The target is a GB1/RHD3-type G domain-containing protein from Actinomycetes, possibly just one domain of it. The binding site spans helices and loops rich in charged side chains.

Target sequence: MKPRLTFEEHVEMGRALASVRDELLRRNVQLANAYPQSGPPAVPAKKLDQAMRAVEAARTELENALYREHPDTAETTVYYPHSEDRVRF

Starting binder, a 124-residue nanobody: QVQLVESGGGLVQPGGSLRLSCAASGFTVSRYDMGWFRQDPGKEREFVAALYEPDDLTAYADSVKGRFTISRDNAKNTLYLQMNNPKPEDTAVYYCARYPPGSYGLGNLDGVYWGQGTQVTVSS

Numbering is sequential along each chain, and all replacements are in the binder. Every structure and binding change here is computed, with no measurement to confirm it.

In the binder's CDR2 loop, E53 forms a salt bridge with target R86, and D55 with target R26 and R88. Would E to D at position 53, with D to F at position 55, make binding worse or better?

Prediction: Far worse. No reliable pose emerges. Shortening one acid and removing the other probably undermines the pairing with those arginines.

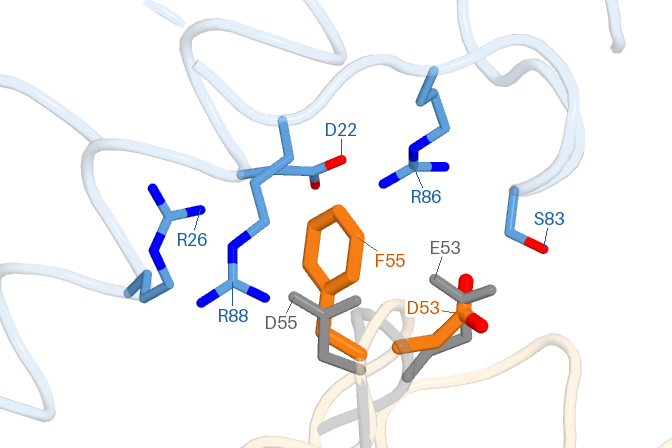
E to D at 53 and D to F at 55 near target R26, R86 and R88, with old side chains gray, new ones orange and target residues blue. These views use one predicted model apiece and draw its polar contacts as dashes; the text counts only contacts that most of the models share.

In CDR3, G102 grazes target R21 and E56, while Y104 rests against target L25, D49 and M52. Is G to D at position 102, with Y to N at position 104, bad news for binding?

Prediction: No, it's roughly neutral. D102 meets target R53 and E56, and N104 hydrogen-bonds to target N28 and D49, perhaps offsetting the lost aromatic packing. Neither replacement is kept.

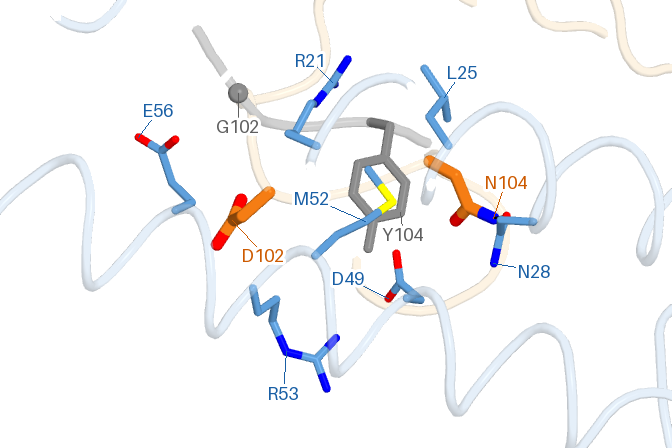
G to D at 102 and Y to N at 104 near target N28, D49, R53 and E56.

Binder E53 pairs with target R86, and T58 skims target V29. Would skipping E to T at position 53, with T to I at position 58, mean missing a better binder?

Prediction: No, binding declines. The pose is uncertain, but losing the acid facing R86 is a plausible cause.

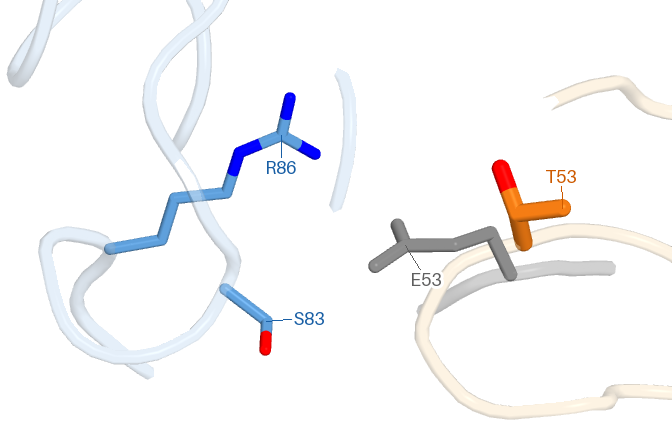
E to T at 53 near target S83 and R86.

Binder Y52 lies against target L25 and V29, and P101 against target Y80. What is the net effect of Y to F at position 52 plus P to R at position 101?

Prediction: A net gain, making this the working design. F52 keeps the same hydrophobic contacts, suggesting the hydroxyl is dispensable. R101 stays against target Y80 and adds a hydrogen bond to its backbone. Either could help, although binder E53 now sits near the like-charged target D22.

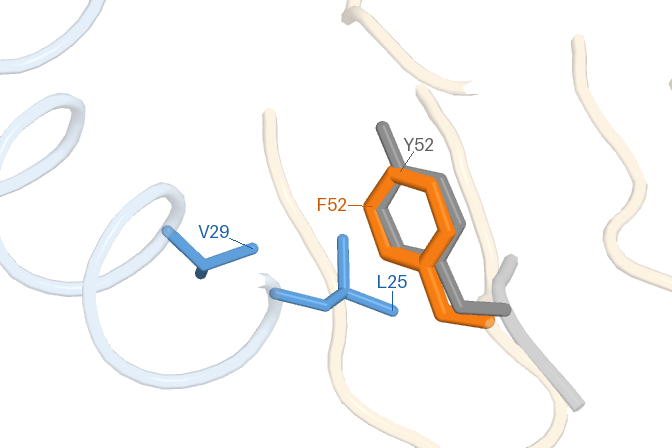
Y to F at 52 beside target L25 and V29.

Binder D33 forms a salt bridge with target R21, and G102 brushes target E56. Would D to Q at position 33, with G to H at position 102, weaken or strengthen binding?

Prediction: Weaken it greatly. H102 reaches target Y80, but binder R101 loses its hydrogen bond there and Q33 has no lasting partner. Neutralizing the acid and crowding the loop may both hurt.

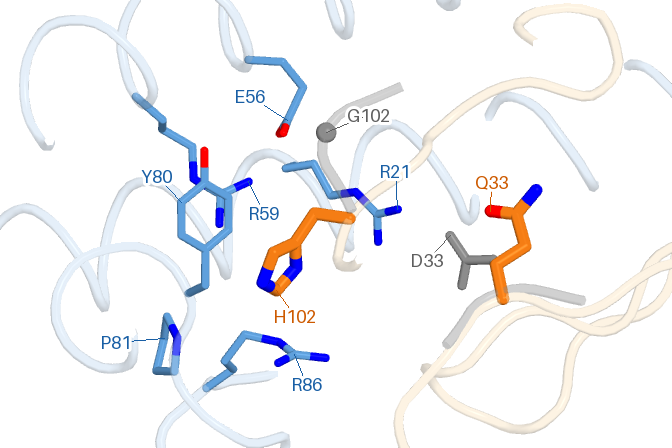
D to Q at 33 and G to H at 102 near target R21 and Y80.

Binder R31 hydrogen-bonds to target H82, and N108 just reaches target R53. Does R to H at position 31, with N to R at position 108, spell trouble?

Prediction: No, binding is about the same, and the working design stays. H31 loses the contact and R108 brings positive charge near target R53, so neither position seems decisive here.

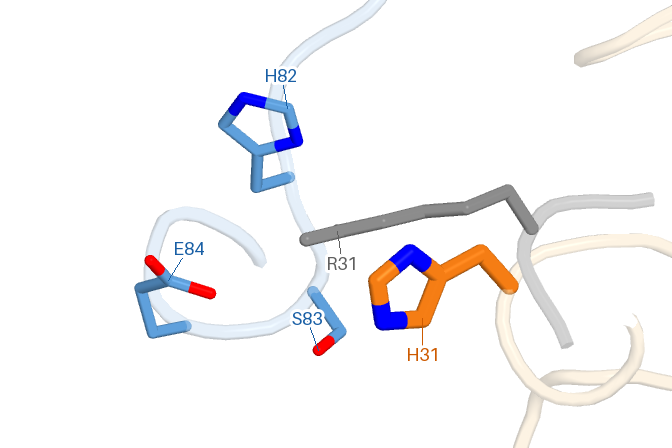
R to H at 31 near target H82.

Binder G102 lightly contacts target E56, and Y104 leans on target M52. Would dropping G to A at position 102, with Y to V at position 104, cost us a better binder?

Prediction: Yes, it binds better and becomes the working design. A102 makes only glancing contacts, while V104 nestles against target M52, R53 and E56. Binder R101 trades its hydrogen bond to target Y80 for a salt bridge with target E63. These compact side chains may seat the loop better.

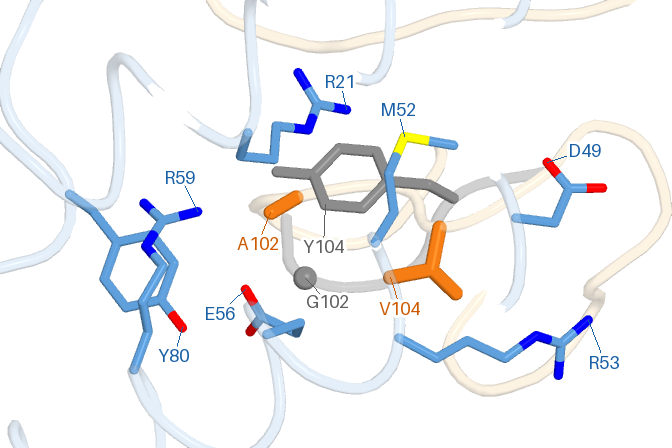
G to A at 102 and Y to V at 104 near target M52, R53 and E56.

Binder S103 hydrogen-bonds to target R21 through backbone and side chain, and V104 touches target M52, R53 and E56. What comes of S to N at position 103 plus V to K at position 104?

Prediction: A large net loss. Both new residues make only faint contact. The lost hydrogen bonds probably matter, and lysine may be unwelcome beside target R53.

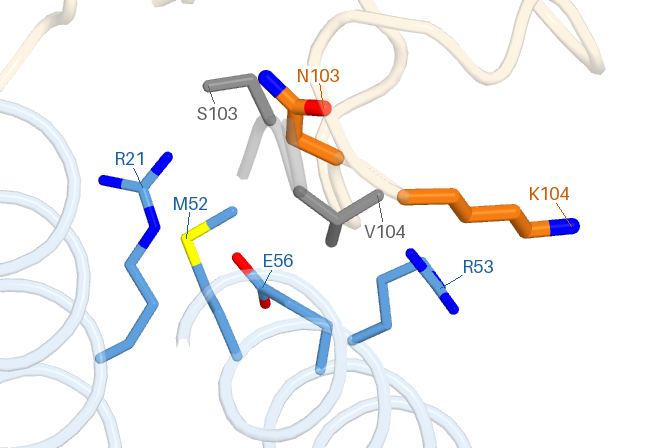
S to N at 103 and V to K at 104 near target R21, M52 and R53.

Binder S103 holds target R21, while V112 has no stable target contact. Would S to N at position 103, now with V to L at position 112, be worse or better?

Prediction: Worse. Binder A102 settles against target E56, but N103 loses the bonds to R21 and L112 finds no partner. Giving up those bonds without new ones is the likely cost.

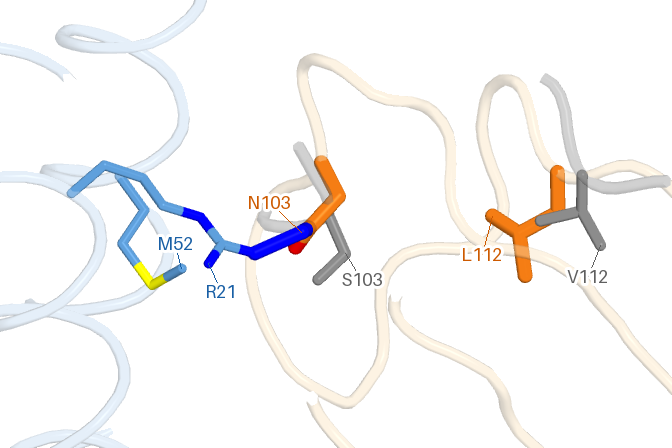
S to N at 103 and V to L at 112, with target R21 and M52.

Binder R101 pairs with target E63 and lies along Y80, while N108 rests on target R53. Is R to M at position 101, with N to M at position 108, bad news?

Prediction: Yes, binding suffers. M101 preserves the Y80 contact but cannot form the salt bridge, and M108 hardly reaches R53. Packing alone seems a poor substitute for arginine's charge.

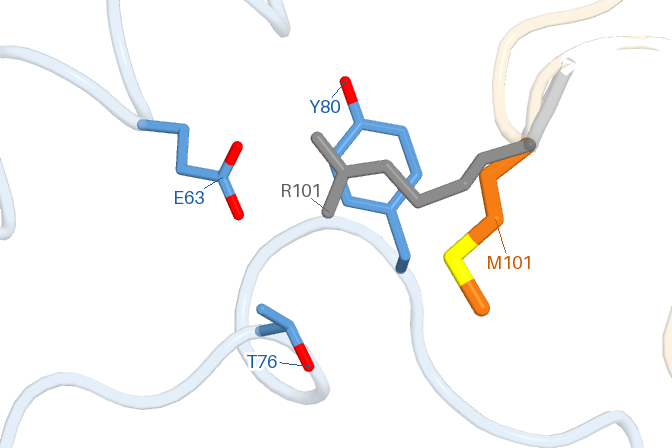
R to M at 101 near target E63, T76 and Y80.

Binder D55 bridges target R26 and R88, and G105 grazes target D49 and M52. Would passing over D to E at position 55, with G to F at position 105, mean missing an improvement?

Prediction: No, binding falls sharply. E55 retains the salt bridges and F105 reaches target A32, but binder S103 and V104 lose contacts. The bulky ring may be displacing CDR3.

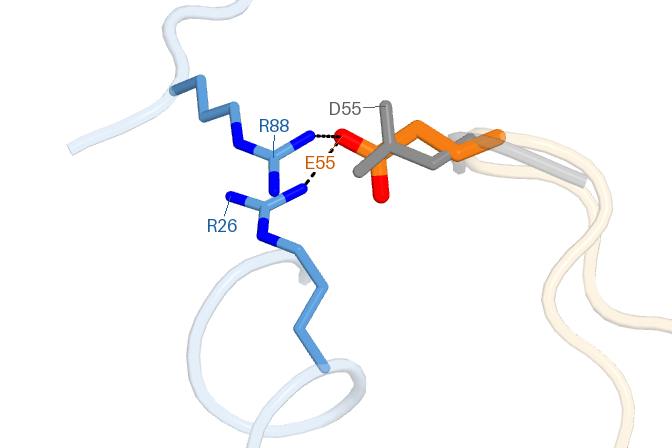
D to E at 55 beside target R26 and R88.

Binder Y99 has no persistent target contact, and S103 bonds to target R21. Where does Y to G at position 99, with S to N at position 103, leave binding?

Prediction: With a net gain, and both carry forward. N103 now hydrogen-bonds to target D22 and R59 and touches R86. Binder V104 moves from target M52 to Y80, and binder R31 releases target H82. Since the earlier N103 variants lose ground, glycine may let the loop bring the amide to new partners.

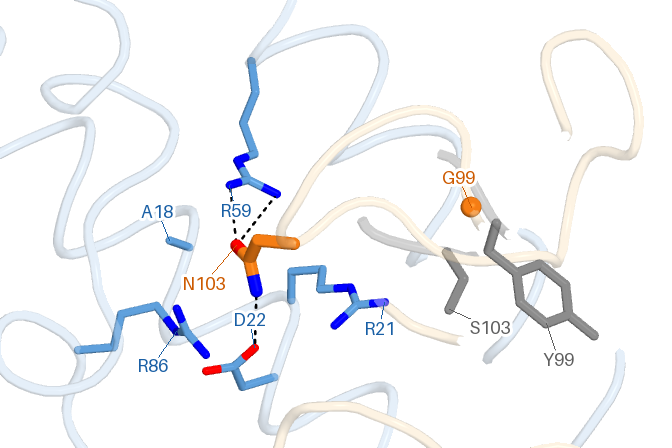
Y to G at 99 and S to N at 103 with target D22, R59 and R86, the old binder overlaid on the new pose.

Binder R101 engages target E63 and Y80, and A102 brushes that same tyrosine. Would R to F at position 101, with A to V at position 102, hurt or help?

Prediction: Hurt, badly. The pose shifts, leaving F101 skimming target R21 and V102 against target D49 and M52. Binder N103 loses its hydrogen bonds, suggesting that the previous pair helps hold the loop in place.

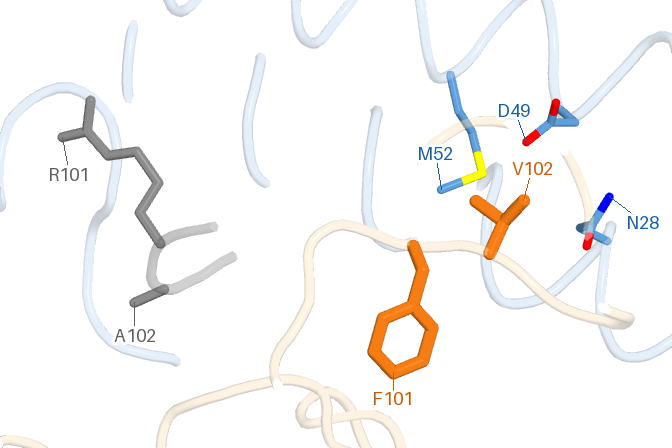
R to F at 101 and A to V at 102 with target N28, D49 and M52, the old binder overlaid on the new pose.

Binder L57 lies against target R26, and the backbone of G107 hydrogen-bonds to target R53. Is L to Y at position 57, with G to A at position 107, a problem for binding?

Prediction: Yes, a big one. Y57 adds contact with target V29 and a hydrogen bond to target R88, but A107 loses the backbone bond. That bond may need a conformation only glycine adopts easily.

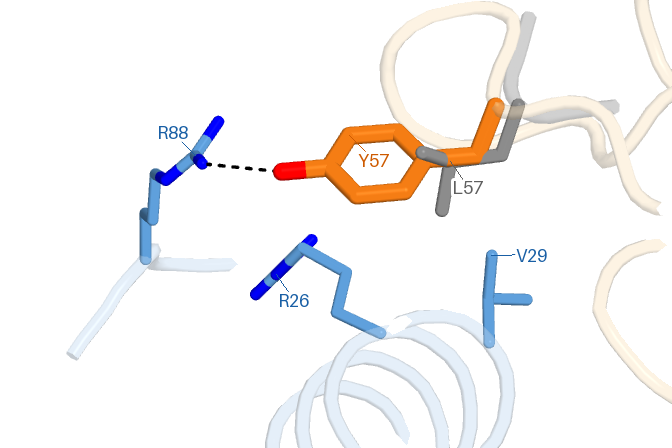
L to Y at 57 near target R26, V29 and R88.

Binder V104 now rests on target Y80, and V112 still lacks a target partner. Would omitting V to K at position 104, with V to L at position 112, mean overlooking a better binder?

Prediction: Yes, it binds better, and both join the working design. K104 keeps the Y80 contact, L112 remains unengaged, and binder E53 no longer crowds target D22. The contacts don't clearly explain the gain, though lysine may be tolerated now that position 104 has different neighbors.

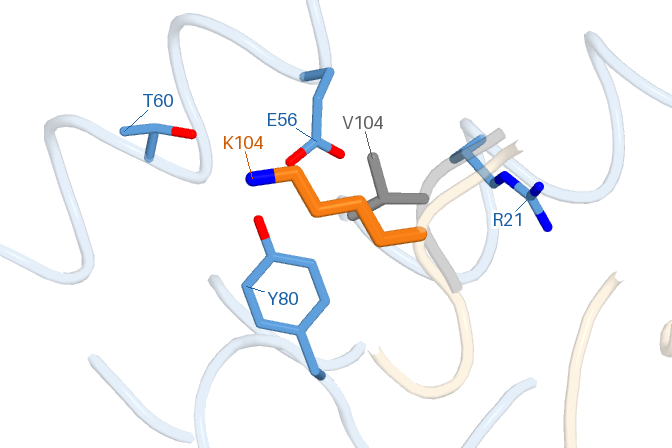
V to K at 104 near target E56, T60 and Y80.

Binder A102 grazes target Y80, while N103 bonds to target D22 and R59. What is the net effect of A to F at position 102 plus N to E at position 103?

Prediction: A heavy loss. Both new residues scarcely touch the target, and binder R101 and K104 lose their hold too. Extra bulk, and an acid facing target D22, could each unsettle the loop.

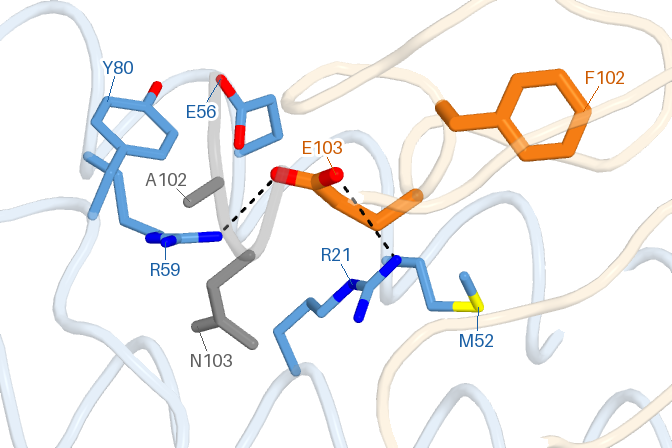
A to F at 102 and N to E at 103 near target R21, E56 and R59, the old binder overlaid on the new pose.

Binder F52 covers target L25 and V29, and G105 just reaches target R21. Would F to V at position 52, with G to E at position 105, make a worse binder or a better one?

Prediction: Much worse, with no dependable pose. Valine may be too small for the hydrophobic patch, or CDR3 may need its glycine.

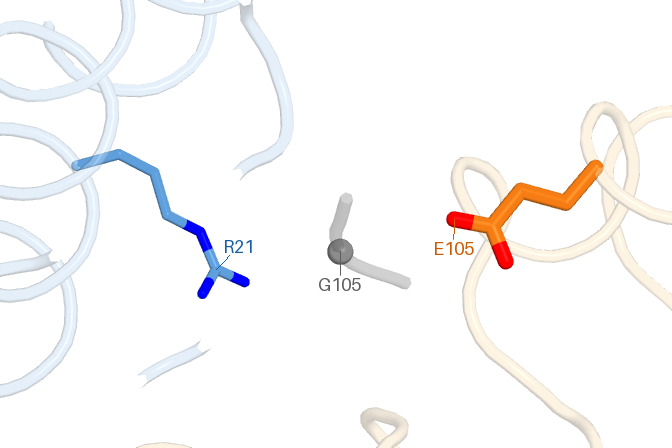
G to E at 105 near target R21, the variant overlaid on the earlier pose.

Binder T58 skims target V29, and G99 makes no lasting target contact. Is T to I at position 58, with G to L at position 99, bad news?

Prediction: Yes, binding suffers greatly. Neither position changes its contacts, yet the pose shifts and binder N103 loses its bonds to target D22 and R59. This fits an indirect, loop-shaping role for G99.

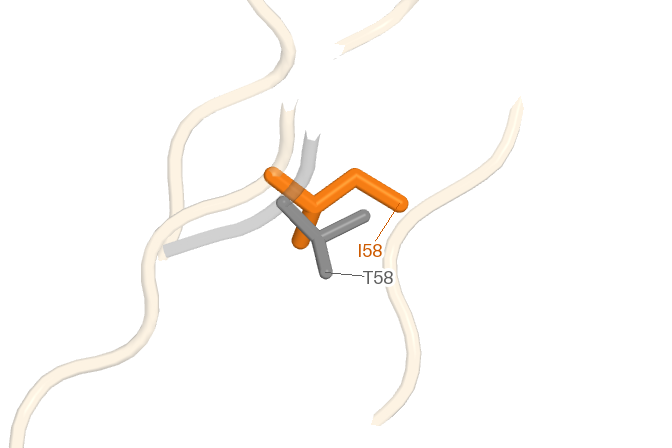
T to I at 58, with no target residue close enough to draw.

Binder F52 sits on target L25 and V29, and D55 pairs with target R26 and R88. Would leaving out F to A at position 52, with D to S at position 55, forfeit a better binder?

Prediction: No, binding declines steeply, and the binder cannot be placed reliably. The small side chains probably sacrifice both hydrophobic cover and charge pairing.

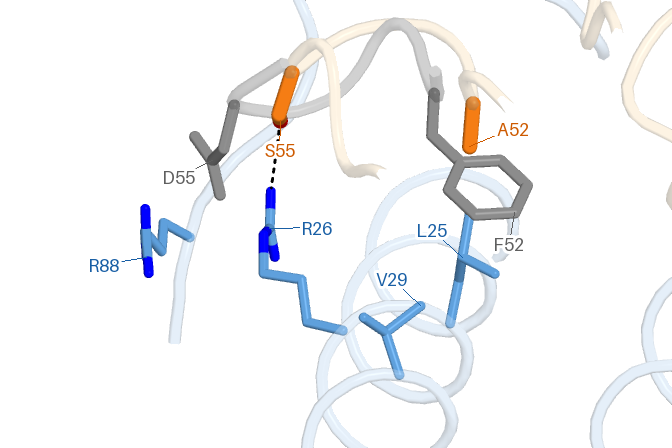
F to A at 52 and D to S at 55 near target L25, R26, V29 and R88.

The best design overall carries F52, G99, R101, A102, N103, K104 and L112. It is predicted to bind far better than the start, with a confidently modelled interface.

Final sequence: QVQLVESGGGLVQPGGSLRLSCAASGFTVSRYDMGWFRQDPGKEREFVAALFEPDDLTAYADSVKGRFTISRDNAKNTLYLQMNNPKPEDTAVYYCARGPRANKGLGNLDGLYWGQGTQVTVSS

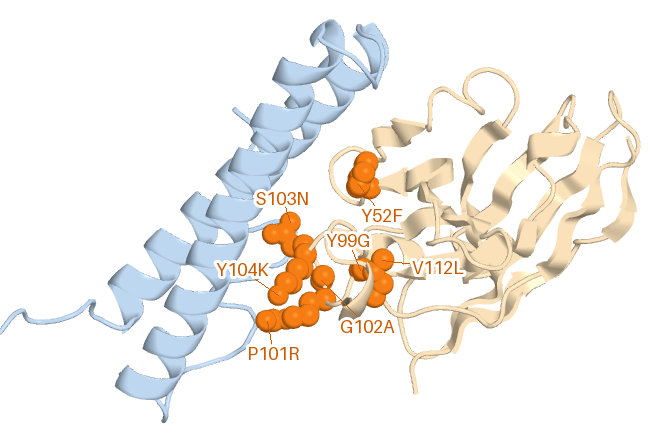
The final complex, with the target pale blue, the binder pale orange and side chains that differ from the start as orange spheres.

So what does this target want? The predictions favor binder acids facing its arginines: D33 for R21, E53 for R86, and D55 for R26 and R88. They favor an aromatic ring at binder position 52 over target L25 and V29, with binder P54 and L57 packing nearby. Framework residues Y60 and D62 add hydrogen bonds to target Q37.

In CDR3, they favor arginine at 101 for target E63 and Y80, a small residue at 102, and asparagine at 103 for target D22 and R59, provided glycine sits at 99. Lysine at 104 is favored only in that remodelled loop. Variants that remove the acids, shrink position 52, neutralize R101 or replace the glycines at 99, 105 and 107 are all predicted to bind worse. Those are the changes to avoid, though paired replacements leave each one's share uncertain.